Target, a DUF1284 domain-containing protein: MVKLRGHHLICLHFFKGKGYGKDFIDNISKVIEKARQSEIEIVDGTDDVCGAYPYNRDGFCTYSGNADQEVRRLDELAVKLLNVRNTVGWNHLKCRIPEIIEVWKEEACRDCDWNKTCFIE

Starting binder, an 81-residue minibinder: SAYRLTEAELEMLERRYGSLDPRMRELAEQLRAANERGDSDAIFDVMDDMFDEIEENHPEYVGLWPMEMMMMQMFHYLRNN

A model of the two together, with the target as the first chain:
């Protein structure tokens, strides 16, 4: 069962496979394919996307200071808007995302205008 | 449509990454130039070079960069659909 944190439940549906480095792109693509084939376990913190990084980088998806707080806020917001808990299917997310995506966009950057600044240390 | 960054996205990337070292500053300038001419392939090429520099010399940003790129790609999709 693939483990995904909250904001990855939304963002992986928009993954285009560019701008991240080859090995990471290949590994995320495998995570997405597994997520399409089985139930997804919703987790807090580090997930299977974080584990997709091909080398032993301690603390991948470990953020410091205000960045960690903001990423966890996005995780919680995603789970709340999707109205999911414990497990979810990829197709359920695919159908739900269009219903909540404008609110997600507005709420994700409400206190930190994404067009001006988000995720500052 | 062709991938482009907003001015706010460029300013955030320049502010966060453009001062990390002289190479990142140069890449941030190239990113802005590619974006101003609407060259999506160049935008992605510069982003790949920025991530290579992050992996080599600024590993504290390795986890943050993919999240920011996913968010920017999502926002681009929303603006154009």
């Amino acid at each position: 069962m693939v483990k995904l944190r909250g904001h990855h439940l939304i963002c992986l549906h928009f993954f285009k496979g560019k701008g991240y480095g080859k090995d990471f792109i290949d590994n995320i693509s495998k995570v997405i394919e597994k997520a399409r084939q089985s139930e997804i376990e919703i987790v807090d913190g580090t997930d299977d996307v974080c584990g997709a990084y091909p080398y032993n980088r301690d603390g991948f998806c470990t953020y410091s200071g205000n960045a960690d707080q903001e990423v966890r806020r996005l995780d919680e917001l995603a789970v709340k808007l999707l109205n999911v808990r414990n497990t979810v299917g990829w197709n359920h997310l695919k159908c739900r995302i269009p219903e909540i995506i404008e609110v997600w966009k507005e709420e994700a950057c409400r206190d930190c205008d994404w067009n001006k600044t988000c995720f500052i240390e | 449509s062709a991938y482009r960054l907003t001015e706010a996205e460029l300013e955030m990337l320049e502010r966060r990454y453009g001062s990390l070292d002289p190479r990142m500053r140069e890449l941030a300038e190239q990113l802005r130039a590619a974006n101003e001419r609407g060259d999506s392939d160049a935008i992605f090429d510069v982003m790949d070079d920025m991530f290579d520099e992050i992996e080599e010399n600024h590993p504290e940003y390795v986890g943050l960069w993919p999240m920011e790129m996913m968010m920017m790609q999502m926002f681009h999709y929303l603006r154009n659909n």

The site combines helical target residues such as F14, F24, W104 and W114 with loops carrying K18 to G21, Y53 and Y63. The binder lays its methionine-rich helix 4 across this largely hydrophobic surface, while its helix 3 meets the loops around target G19 and Y53. All structures and binding effects here are model predictions, not experimental findings.

## Round 1: position 63

G to A at position 63, in binder helix 4, leaves predicted binding about unchanged and is not kept. The glycine hydrogen-bonds through its backbone to target Y63, whereas alanine rests against that tyrosine. The exchange appears roughly even.

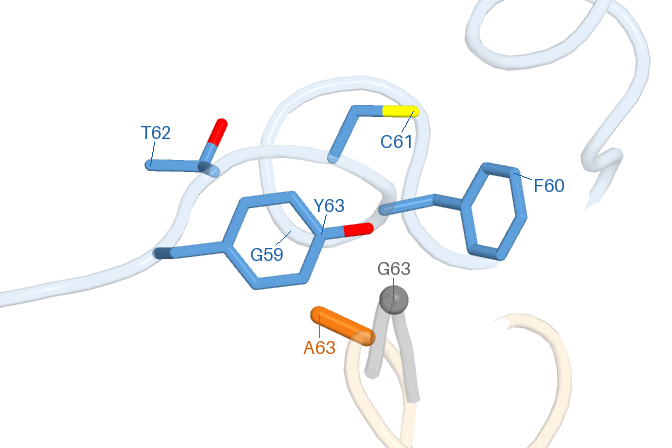
G to A at position 63 near target F60 and Y63, with the old side chain gray, the new one orange and target residues blue. Dashes in these pictures mark polar contacts in a single prediction; the discussion ignores those that don't recur across predictions.

## Round 2: position 70

With M to H at position 70, in helix 4, predicted affinity decreases, so methionine stays. It lies against target C11, L12 and Y20, and its backbone hydrogen-bonds to Y20. The histidine variant cannot be placed reliably, but a rigid, polar ring plausibly suits this greasy pocket less than a flexible chain does.

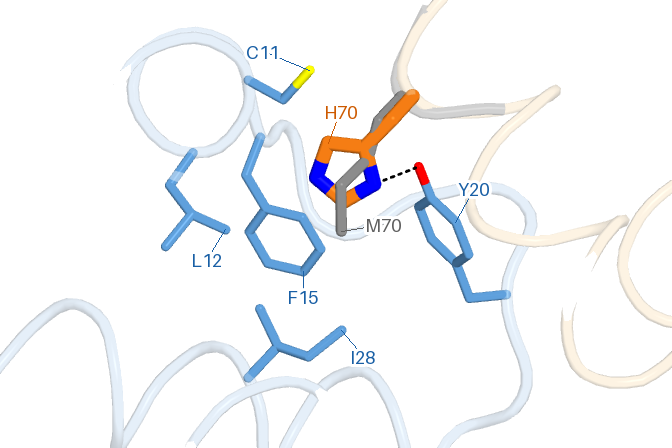
M to H at position 70, with target C11, L12, F15 and Y20.

## Round 3: position 9

E to S at position 9, in helix 1, has no clear predicted effect and is dropped. Glutamate only grazes target W114, and serine only grazes W114 and N115. Binder M67 gains contact with target Y63, without evident benefit.

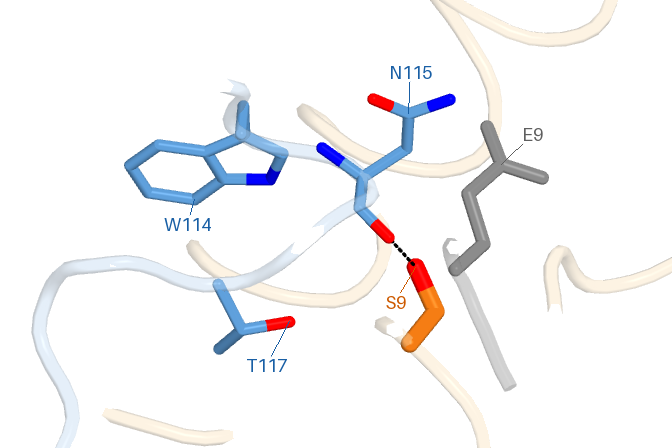
E to S at position 9, with target W114 and N115.

## Round 4: position 65

W to N at position 65, in helix 4, is expected to hurt and is rejected. The tryptophan donates a hydrogen bond to the backbone of target G19. Asparagine is also a donor but may be too short to substitute, though its complex is too uncertain to confirm this.

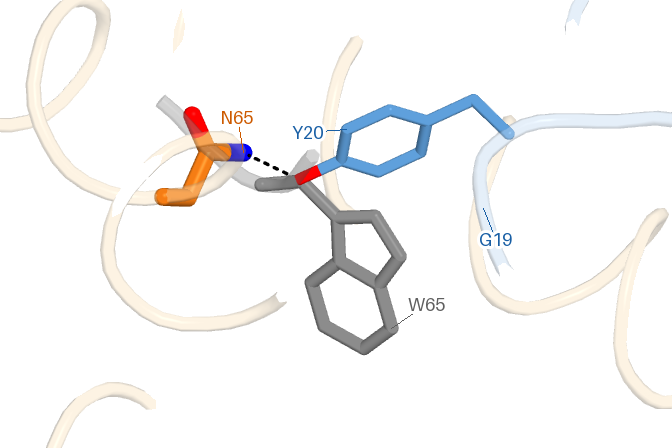
W to N at position 65, with target G19 and Y20.

## Round 5: position 55

After E to W at position 55, in helix 3, predicted binding is essentially the same, and the starting sequence remains the working design. Glutamate touches and hydrogen-bonds to target Y53. Tryptophan gives up the bond and spreads over target Y53, P54, Y55 and F60. Other contacts form nearby and binder L78 loses target I101, but the wider footprint brings no net advantage.

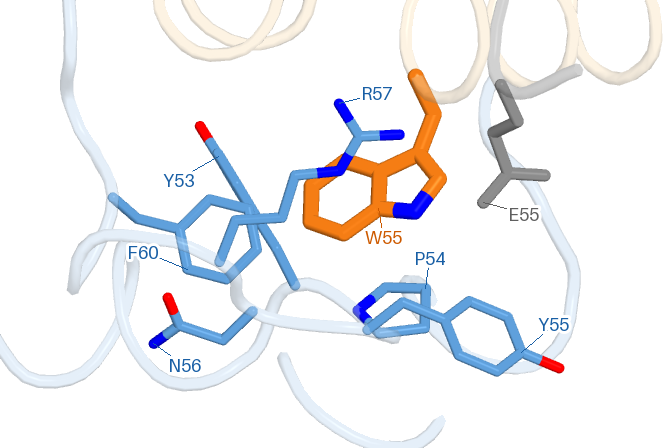
E to W at position 55, with target Y53, P54, Y55 and F60.

## Round 6: position 48

Predicted affinity increases with D to S at position 48, in helix 3, and this becomes the working design. Aspartate hydrogen-bonds to the backbone of target G19, while serine bonds to that of Y20. Binder M47, W65 and M70 gain contacts with target G19, Y20 and F15 respectively, although others are lost, including binder Q73's bond to target K18. A small, neutral hydroxyl probably sits against this loop more easily than a carboxylate, which is costly to strip of water.

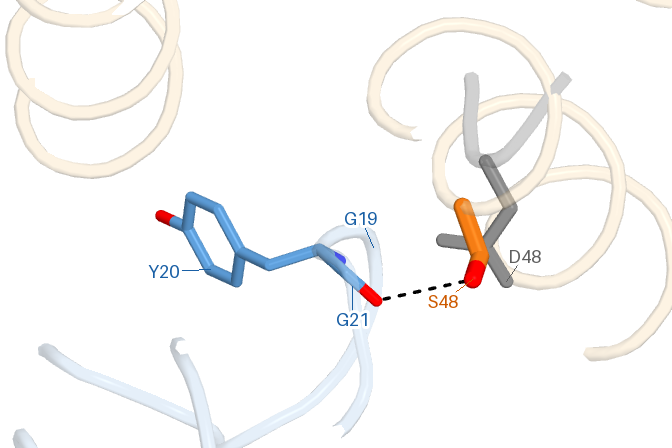
D to S at position 48, with target G19, Y20 and G21.

## Round 7: position 55

E to M at position 55 is predicted to stabilize the complex and is carried forward. Glutamate's hydrogen bond to target Y53 gives way to nonpolar contact with target Y53 and Y55. The gain comes despite losses elsewhere, including binder W65's bond to target G19. Methionine may adapt well to these rings, but hydrophobicity alone seems insufficient, since tryptophan made no difference in the earlier background.

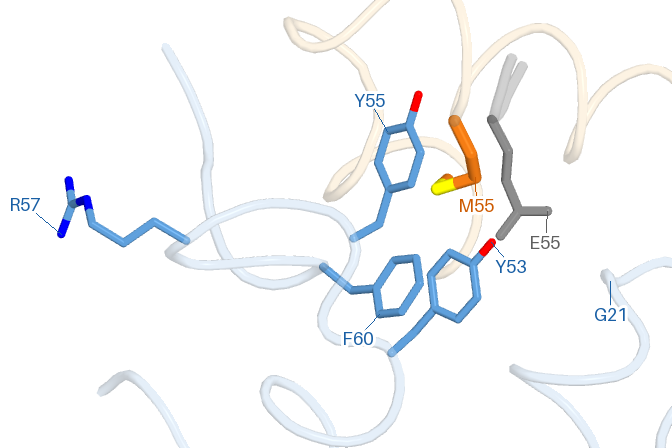
E to M at position 55, with target Y53, Y55 and F60.

## Round 8: position 68

E to M at position 68, in helix 4, is far inferior by the score and is set aside. Glutamate merely brushes target F119, whereas methionine settles against it, joined by binder R16 and Y17. Meanwhile binder M47 loses target G19, and binder M70 loses target F15. Those losses may matter, but the contacts do not clearly explain so large a drop.

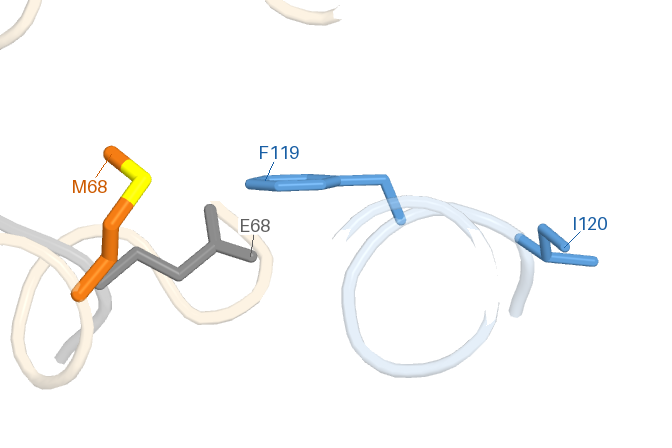
E to M at position 68, with target F119 and I120.

## Round 9: positions 56, 70 and 77

Together, E to D at position 56, M to H at position 70 and Y to K at position 77 sharply reduce predicted binding, and none is kept. Position 56, in helix 3, stays off the target, and lysine at 77, in helix 4, touches target F14 as tyrosine did. Histidine retains target F15 but lacks methionine's contact with F24 and backbone bond to Y20. Round 2 makes histidine a likely contributor, though the other mutations may share the cost.

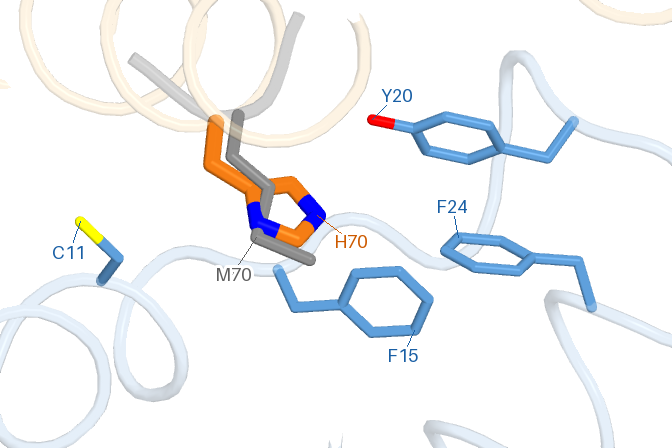
M to H at position 70, with target F15, Y20 and F24.

## Round 10: positions 51, 55 and 56

F to I at position 51, M to L at position 55 and E to D at position 56, all in helix 3, are predicted to destabilize the complex greatly and are discarded. Binder F51 nestles among target Y20, G21 and F24, none of which isoleucine holds. Leucine only skims target P54, where methionine reached target Y53 and Y55. Position 56 remains out of contact. The branched side chains seem to lack the necessary reach, but their effects cannot be separated.

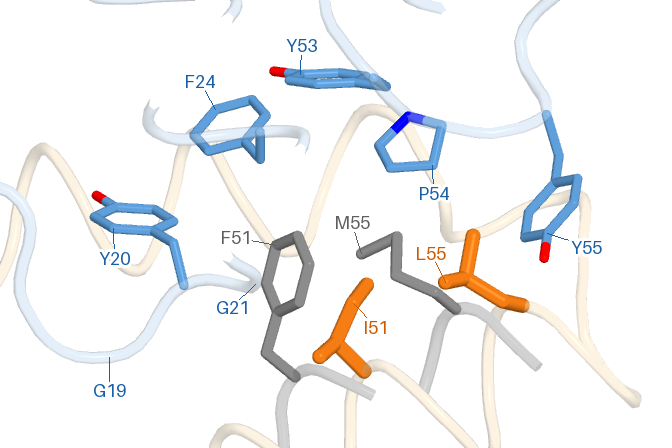
F to I at position 51 and M to L at position 55, with target Y20, F24, Y53 and Y55.

## Round 11: positions 15, 61 and 62

Predicted binding holds about steady with R to I at position 15, Y to F at position 61 and V to A at position 62, so the working design stands. Binder R15, in helix 1, loses a faint contact with target K116, and V62, in helix 4, loses faint ones with target N56, G59 and F60. Loop position 61 has no lasting contact either way. The binder shifts, and its R16 hydrogen-bonds to the backbone of target W114, perhaps offsetting these small losses.

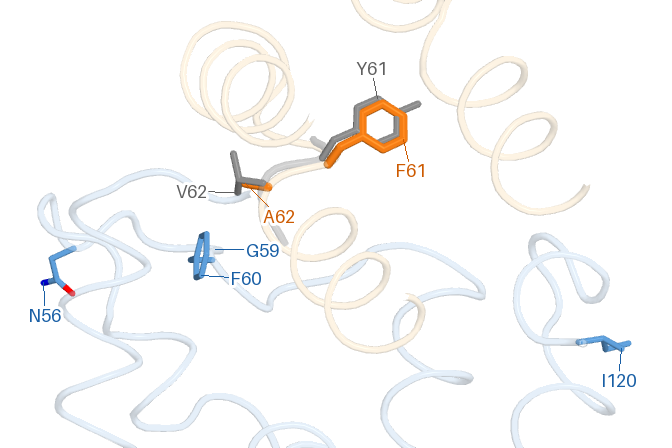
V to A at position 62 and Y to F at position 61, with target N56, G59 and F60.

## Round 12: positions 42, 68 and 78

A to G at position 42, E to M at position 68 and L to A at position 78 are jointly expected to help, and all enter the working design. Position 42, in helix 3, stays clear of the target. Methionine again engages target F119, and alanine, in helix 4, preserves leucine's contacts with target F14 and I101. Binder L64, Q73 and Y77 pick up target Y63, Y20 and K16 respectively.

Because M68 alone fared badly, the outcome depends on at least one of its companions. A smaller residue at 78 might let helix 4 seat differently, but no variant tests that separately.

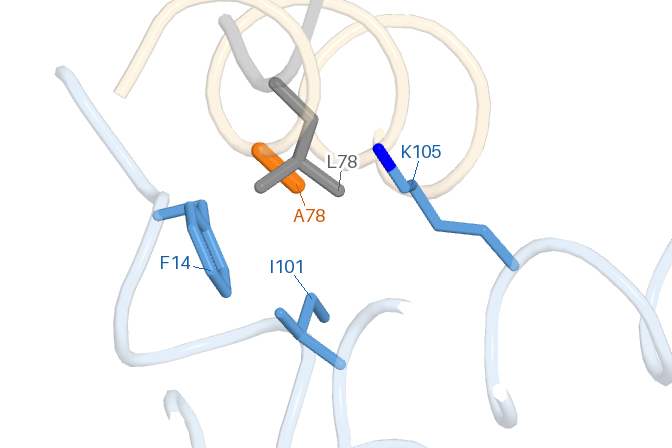
L to A at position 78, with target F14, I101 and K105.

## Round 13: positions 7, 52 and 66

With E to R at position 7, D to Y at position 52 and P to A at position 66, predicted affinity decreases, and the set is dropped. Position 7, in helix 1, makes no sustained contact. In helix 3, tyrosine firms up aspartate's glancing contact with target G21 and hydrogen-bonds to the K22 backbone. In helix 4, alanine keeps proline's contact with target F24 and adds Y53. However, binder M70 trades target F15 for L12, and binder Q73 leaves target Y20. This round alone cannot assign the loss.

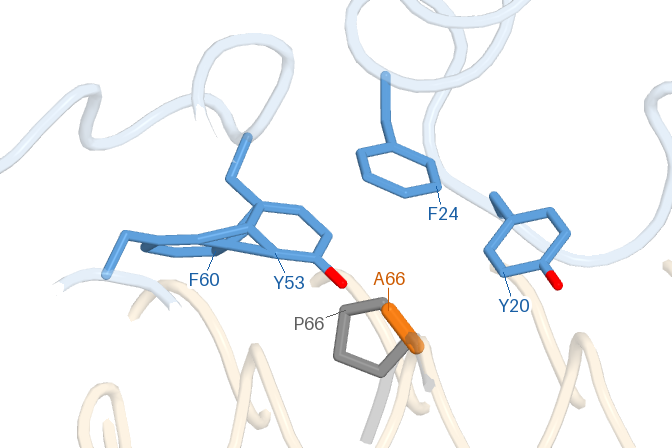
P to A at position 66, with target F24 and Y53.

## Round 14: position 21

D to S at position 21, in a binder loop, greatly reduces predicted binding and is rejected. Neither residue holds the target, yet binder F44 and M47 lose target G19, and binder M70 loses target F24, while other contacts appear. The effect is presumably indirect, perhaps because aspartate helps shape the loop.

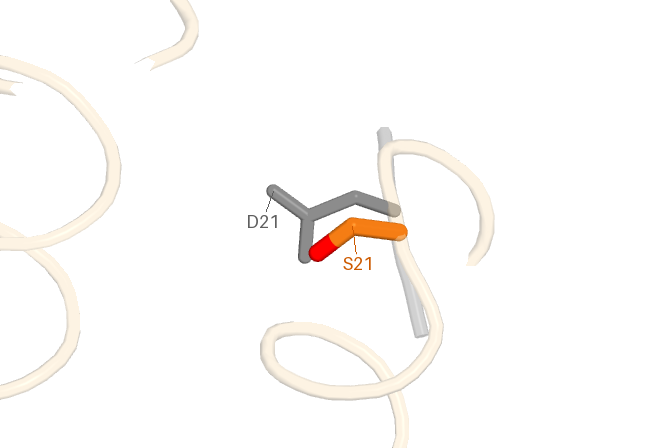
D to S at position 21, with the old binder laid onto the new pose and no target residue close enough to draw.

## Round 15: position 76

H to F at position 76, in helix 4, is expected to hurt severely, so histidine stays. Neither ring engages the target. Binder D45 gains a salt bridge to target K18, and binder F44 a backbone hydrogen bond with target G19, but binder M70 loses target F15 and F24, and binder M47 loses G19. Phenylalanine may alter how the binder's helices fit together, at a cost the new polar contacts do not repay.

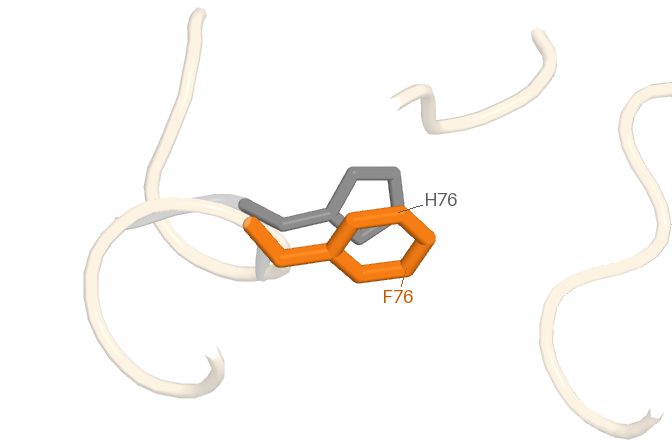
H to F at position 76, with no target residue close enough to draw.

## Round 16: position 66

On its own, P to A at position 66 is inferior by the score and is not adopted. Alanine retains target F24 and adds F60, while binder M67 gains target H7, so the contacts do not explain the decline. Proline's rigidity may help set the early part of helix 4, which would also fit round 13.

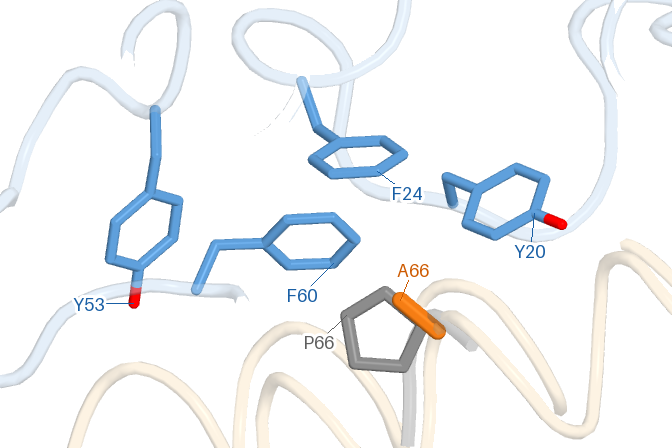
P to A at position 66, with target F24 and F60.

## The resulting design

The best design is that of round 12, carrying G42, S48, M55, M68 and A78. Its predicted binding is far better than at the start, and its interface is modelled with confidence.

Final binder: SAYRLTEAELEMLERRYGSLDPRMRELAEQLRAANERGDSDGIFDVMSDMFDEIMENHPEYVGLWPMMMMMMQMFHYARNN

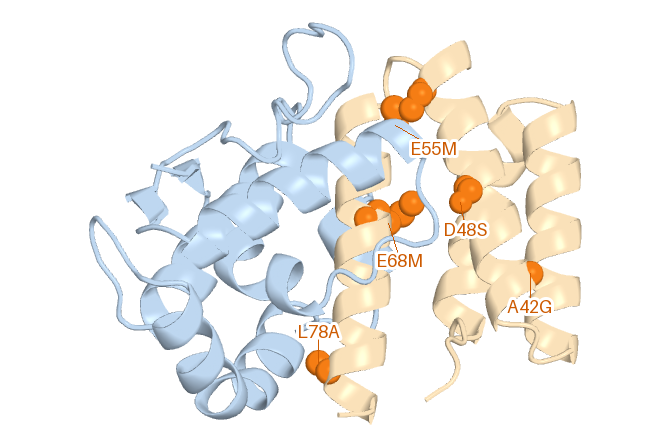
The final complex, with the target pale blue, the binder pale orange and side chains that differ from the start as orange spheres.

## What the target wants

The predictions favor a hydrophobic helix 4. Binder M70 sits against target F15 and F24 and bonds through its backbone to Y20. Binder M67, M71, M74 and F75 together cover target W104, W114 and their neighbors, although these positions were never varied. Tryptophan at binder position 65 and proline at 66 are preferred to the substitutes tried.

On helix 3, the predictions favor a small, neutral hydrogen-bonding side chain at 48 for the target Y20 backbone, and flexible methionine at 55 for target Y53. Less certainly, they favor an aromatic ring at 51 for target Y20 and F24.

They disfavor histidine at binder position 70, the combination of I51, L55 and D56, and M68 unless accompanied by G42 and A78. Binder D21 and H76 are worth keeping although they lie off the target. Added contacts are a poor guide by themselves: several of the steepest predicted losses gain some while pulling binder M47 from target G19 and binder M70 from target F15 or F24.